What a binder meets on a DUF4377 domain

The surface at issue is a mixed one: greasy side chains on neighbouring strands, ringed by loops that carry both positive and negative charge. It belongs to a DUF4377 domain-containing protein from Chryseobacterium, and the binder covering it is a 90-residue minibinder. All structures and binding outcomes here are computed predictions; none has been measured.

Target sequence: MKHLNIVLLVLLCLSFSQVKSQQNMFLTSDKPAKCQNIKTGKFVRIDAPIDEWVMVVQDNVQTEYYNNGKDYVKSRLDFVDDCSYKVTIIAKSNEDYPVKLGEVMVNRILETDRNFIKLTSEYNNKTSEFILSKVVEEPQ
Starting binder: SLEEIIEQALDLFRMIMNFEMQVGLPKGLSYEEKMENFEKFFKKLKEDFRSYVKRNYPNDADEIWKELEKKIDKLYKILKEEYEEMLKNQ

On the target, V44, I46 and F116 form a greasy patch, with M25, I50 and V136 in nearby loops. K42 and R114 add positive charge, while D51, E137 and E138 add negative charge. The starting binder lays its first helix across the patch through I5, L12, M15 and I16. Its D11 forms a salt bridge with target R114. From the second helix, Y52 packs against target I50 and V135, and R55 and N56 form hydrogen bonds. The binder's D60 sits near target E138, a pairing of like charges.

Each trial below tests one or two replacements on the running best, which is at first the starting binder.

Q: Trial 1 combines N18R, on the first helix, with N59K, in the loop after the second. What happens?

A: Predicted binding is stronger, and both replacements are carried forward. N18 packs against target M25, while R18 only grazes it. N59 has no steady partner, but K59 comes lightly near target E138, where opposite charges may help. F19 also gains packing on M25. The two replacements arrive together, so neither can claim the gain.

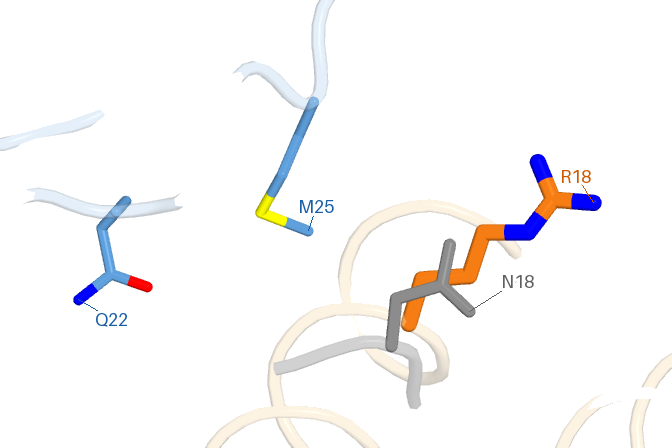
Close-up of N18R with target residues Q22 and M25; the old side chain is gray, the new one orange and the target blue. Dashes in these pictures mark polar contacts in a single prediction; the discussion ignores those that don't recur across predictions.

Q: Trial 2 makes the single replacement K59D. Does a negative charge suit this loop?

A: It is predicted to be very damaging, and the running best keeps K59. Lysine lies lightly against target E138. With aspartate the model settles on no reliable placement, so the new contacts cannot be read. Repulsion between two acidic side chains is a likely contributor.

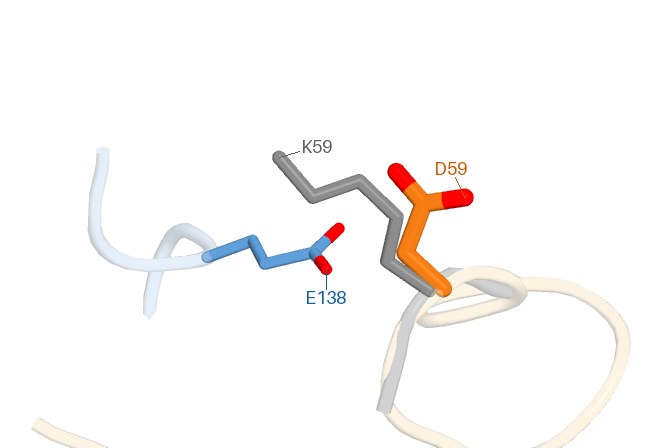
Close-up of K59D, laid onto the earlier design's pose, with target residue E138.

Q: Trial 3 pairs R18I, on the first helix, with K27M, in the loop between the helices. Do these positions need their charge?

A: The pair is predicted to be tolerated, with essentially no change, and the running best stays as it is. Isoleucine touches target M25 as lightly as arginine does, and residue 27 has no steady target contact before or after. Charge probably matters little at either place, though two small opposing effects could cancel.

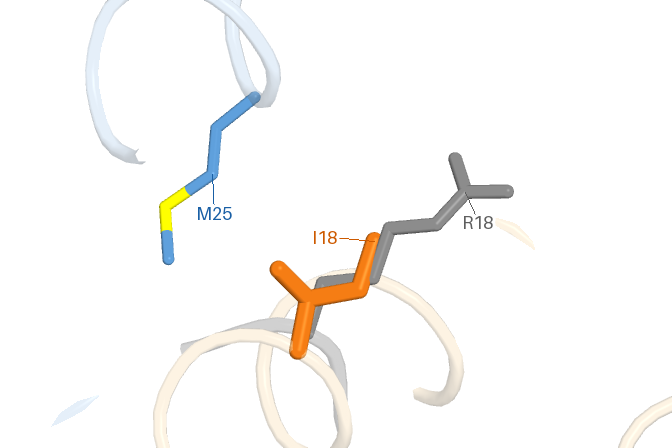
Close-up of R18I with target residue M25.

Q: Trial 4 places charge near the start of the first helix, with L2E and I5K. Can it replace greasy contact?

A: Predicted binding is weaker, so neither replacement is kept. L2 grazes target P139, and E2 loses that touch. I5 packs on target V136 and P139; K5 keeps V136 and gains a salt bridge with E138, but leaves P139. F19 also loses its packing on target Q22 and M25. The new salt bridge apparently does not repay the lost greasy contact, though the pair cannot be separated.

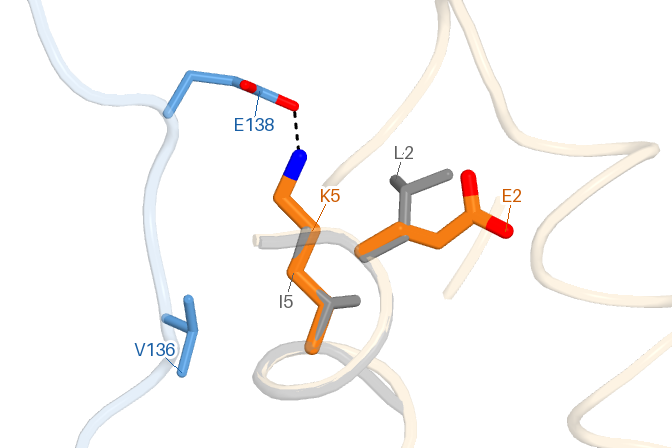
Close-up of I5K and L2E, with the old binder laid onto the new pose and target residues V136 and E138.

Q: Trial 5 joins D11N, in the middle of the first helix, with Q22T, near its end. Is a neutral side chain enough at position 11?

A: The pair is computed to be strongly unfavorable and is dropped. N11 still packs on target F116, but the salt bridge that D11 makes with R114 is gone. T22 loses a light touch on target M25, and F19 loses its packing on target Q22. D60 gains a backbone hydrogen bond to E138, without rescuing the design. The missing charge at position 11 is a plausible cause, not an isolated one.

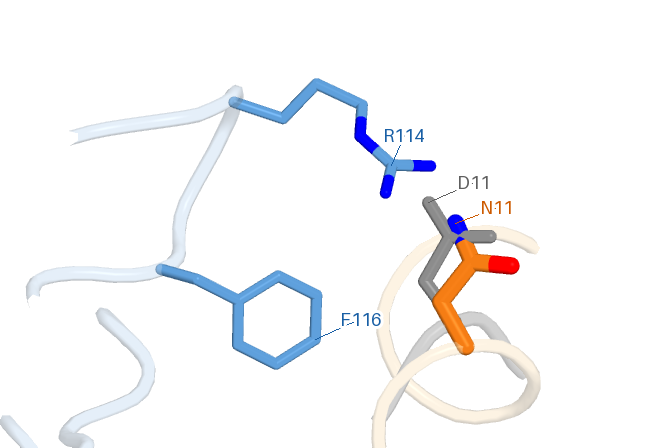
Close-up of D11N with target residues R114 and F116.

Q: Trial 6 is L12M alone, at the center of the first helix. Will one greasy side chain stand in for another?

A: This replacement is expected to reduce affinity greatly, so L12 stays. Leucine packs on target V44, I50 and S133. Methionine keeps S133 and picks up F116, but loses V44 and I50. Its longer, more flexible chain probably fills this spot less well.

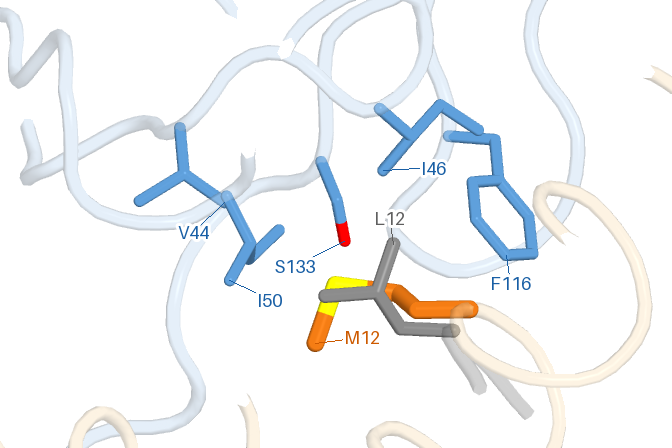
Close-up of L12M with target residues V44, I46, I50, F116 and S133.

Q: Trial 7 brings in two arginines, K27R in the loop and Y52R on the second helix. How does the interface take them?

A: Predicted binding is far weaker, and the running best is unchanged. Y52 packs on target I50 and V135, whereas K27 has no steady contact to lose. The model finds no dependable pose for the variant. Swapping an aromatic ring for a charged chain beside greasy residues is the likelier problem, but the trial does not isolate it.

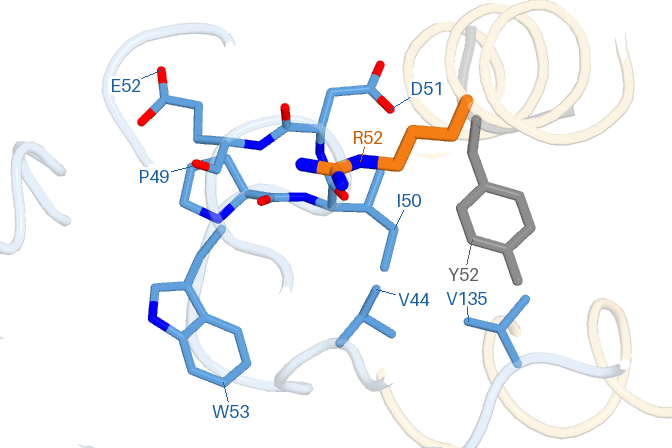
Close-up of Y52R, laid onto the earlier design's pose, with target residues V44, P49, I50, D51, E52, W53 and V135.

Q: Trial 8 tries Y52L with K59Q. Is it enough for position 52 to be greasy?

A: Apparently not in this pairing, which is predicted to be severely damaging and is not kept. Y52 starts out packed on target I50 and V135, and K59 lies lightly near E138. The variant has no trustworthy pose to compare. Leucine lacks tyrosine's ring and polar group, and glutamine lacks lysine's charge; either loss could contribute.

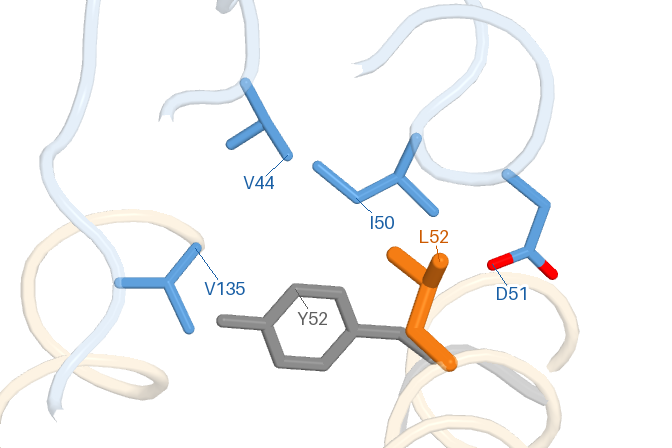
Close-up of Y52L, laid onto the earlier design's pose, with target residues V44, I50, D51 and V135.

Q: Trial 9 is M15Y, on the first helix. Does a large aromatic side chain fit over the greasy patch?

A: It is computed to be highly unfavorable, so M15 remains. Tyrosine keeps target M25, I46 and F116 and adds I131, but gives up F26. Meanwhile L12 loses V44 and F19 loses M25. The bulkier ring may disturb its neighbours more than its own contacts repay.

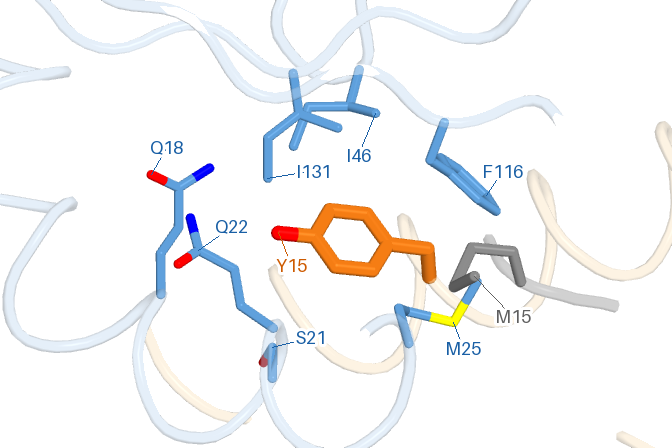
Close-up of M15Y with target residues Q18, S21, Q22, M25, I46, F116 and I131.

Q: Trial 10 is F19L, further along the same helix. Does this position need its ring?

A: The replacement is expected to reduce affinity by a large margin, and F19 is retained. Phenylalanine packs on target Q22, M25 and I46; leucine holds only I46. The smaller side chain probably cannot cover the same area.

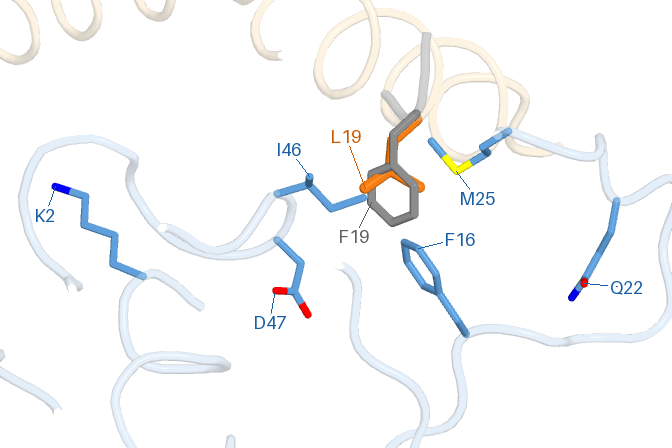
Close-up of F19L with target residues K2, F16, Q22, M25, I46 and D47.

Q: Trial 11 couples L2V with Q8Y, both on the first helix. Can position 8 take an aromatic ring?

A: Together they are predicted to be heavily damaging, so neither is carried forward. Q8 packs on target N115 and V136 and forms a hydrogen bond with S133, while L2 only brushes P139. No reliable pose emerges for the variant. Tyrosine's extra size at the better-connected position is a reasonable suspect.

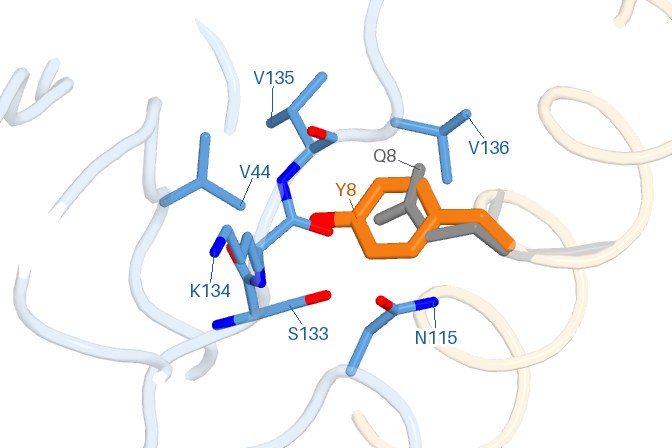
Close-up of Q8Y, laid onto the earlier design's pose, with target residues V44, N115, S133, K134, V135 and V136.

Q: Trial 12 combines F19P, on the first helix, with K59V, in the loop. What becomes of the pose?

A: The binder shifts, and predicted binding is weaker; the running best stands. P19 loses every steady contact that F19 makes, and L12 loses target V44. V59 still lies lightly near E138, and the binder's S51 gains packing on target D51. Proline tends to disrupt helices, which may explain the shift, but K59V could also play a part.

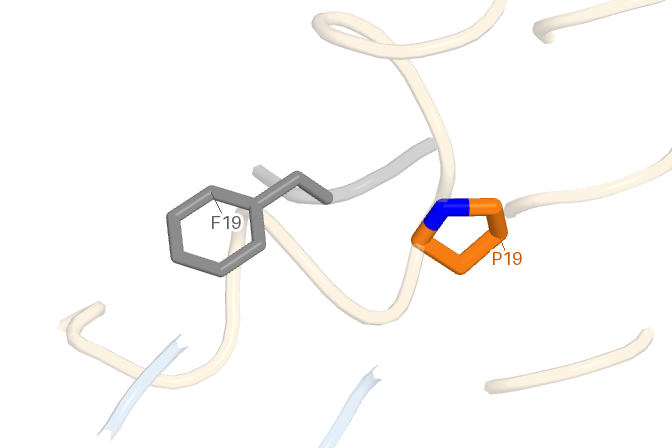
Close-up of F19P, with the old binder laid onto the new pose and no target residue close enough to draw.

Q: Trial 13 returns to L12M, now joined by Q22I. Does the company change the result?

A: No: the pair is again predicted to be very damaging, and both are dropped. M12 keeps target I50 and S133 and gains F116, but V44 is lost, as it is with L12M alone. I22 loses the light touch on M25, and F19 loses I46. Methionine again seems a poor substitute for leucine here.

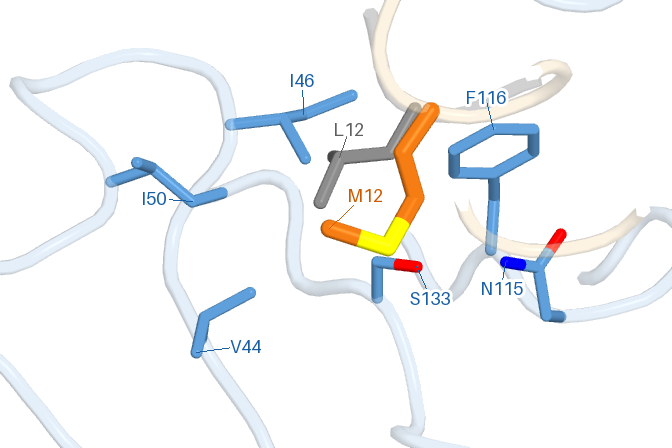
Close-up of L12M with target residues V44, I46, I50, N115, F116 and S133.

Q: Trial 14 sets E4D, on the first helix, beside Y52K, on the second. Can lysine serve at position 52?

A: Affinity is expected to fall sharply, and the running best does not change. Y52 packs on target I50 and V135, and E4 just touches V136. The variant yields no dependable pose. A charged chain in place of the ring suits greasy neighbours poorly, although E4D may share the blame.

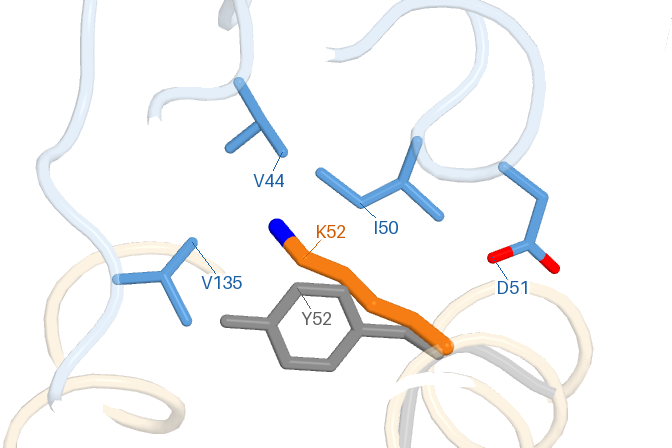
Close-up of Y52K, laid onto the earlier design's pose, with target residues V44, I50, D51 and V135.

Q: Trial 15 is E4V alone. Would a greasy side chain do better near target V136?

A: Far from it: this is computed to be strongly unfavorable, and E4 is kept. Yet valine touches V136 just as lightly as glutamate does. The contacts do not explain the drop.

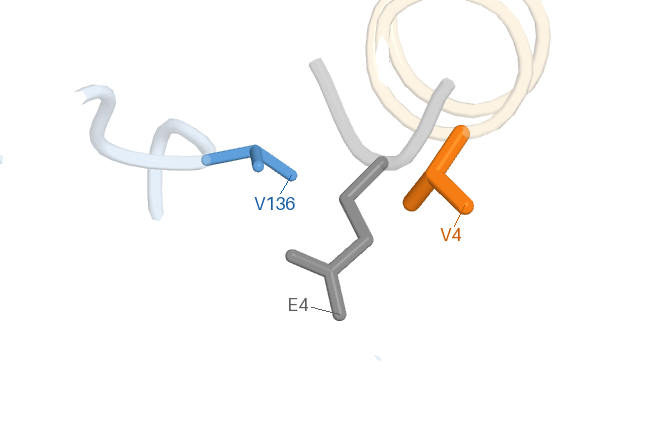
Close-up of E4V with target residue V136.

Q: Trial 16 is D60Y, in the loop after the second helix. What does an aromatic residue do beside target E138?

A: It is predicted to be advantageous, and Y60 joins the running best. D60 places a negative charge near E138. Y60 removes that clash of like charges, packs on E138 and P139, and forms a hydrogen bond to E138 through its backbone. K59 gains a backbone hydrogen bond to E138 as well. Relief from repulsion plus new packing is a likely reason.

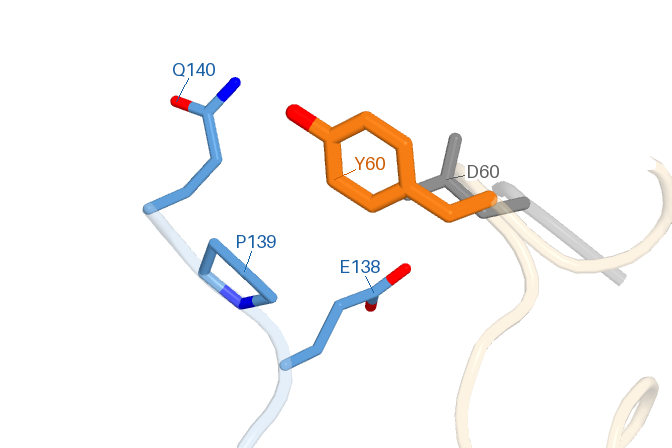
Close-up of D60Y with target residues E138, P139 and Q140.

The overall best is therefore the starting binder with N18R, N59K and D60Y, and its predicted binding is far stronger than the start's.

Final binder: SLEEIIEQALDLFRMIMRFEMQVGLPKGLSYEEKMENFEKFFKKLKEDFRSYVKRNYPKYADEIWKELEKKIDKLYKILKEEYEEMLKNQ

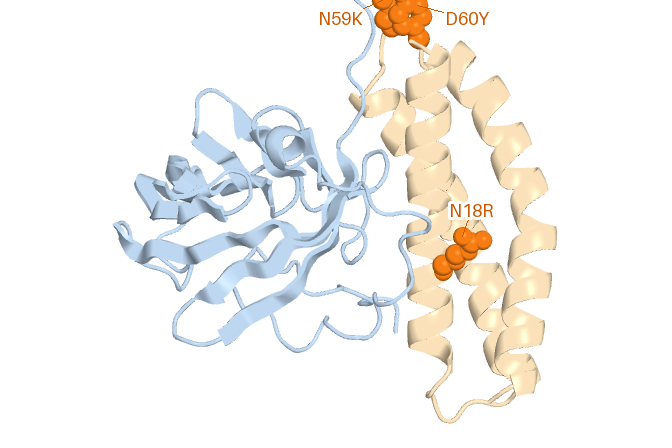
The whole final complex, with the target pale blue, the binder pale orange and the side chains that differ from the start shown as orange spheres.

What does this target want from a binder? The predictions favor a greasy first helix with closely fitted side chains: leucine at 12, methionine at 15 and phenylalanine at 19, set against target residues such as V44, M25 and I46. L12M, M15Y and F19L each fail alone, so being greasy is not enough; size and shape appear to count.

Position 52 favors tyrosine against I50 and V135. Arginine, leucine and lysine all fare far worse there, though always alongside a second replacement. D11, facing R114, and Q8, bonded to S133, also look worth keeping, with the same caution. E4 is best left alone, for reasons the contacts do not show.

Around E138, the predictions favor avoiding added negative charge: K59D is damaging and D60Y helpful, each on its own. Lysine at 59 and tyrosine at 60 suit this edge. Position 18 seems more forgiving, since arginine and isoleucine score alike in the one paired trial that compares them.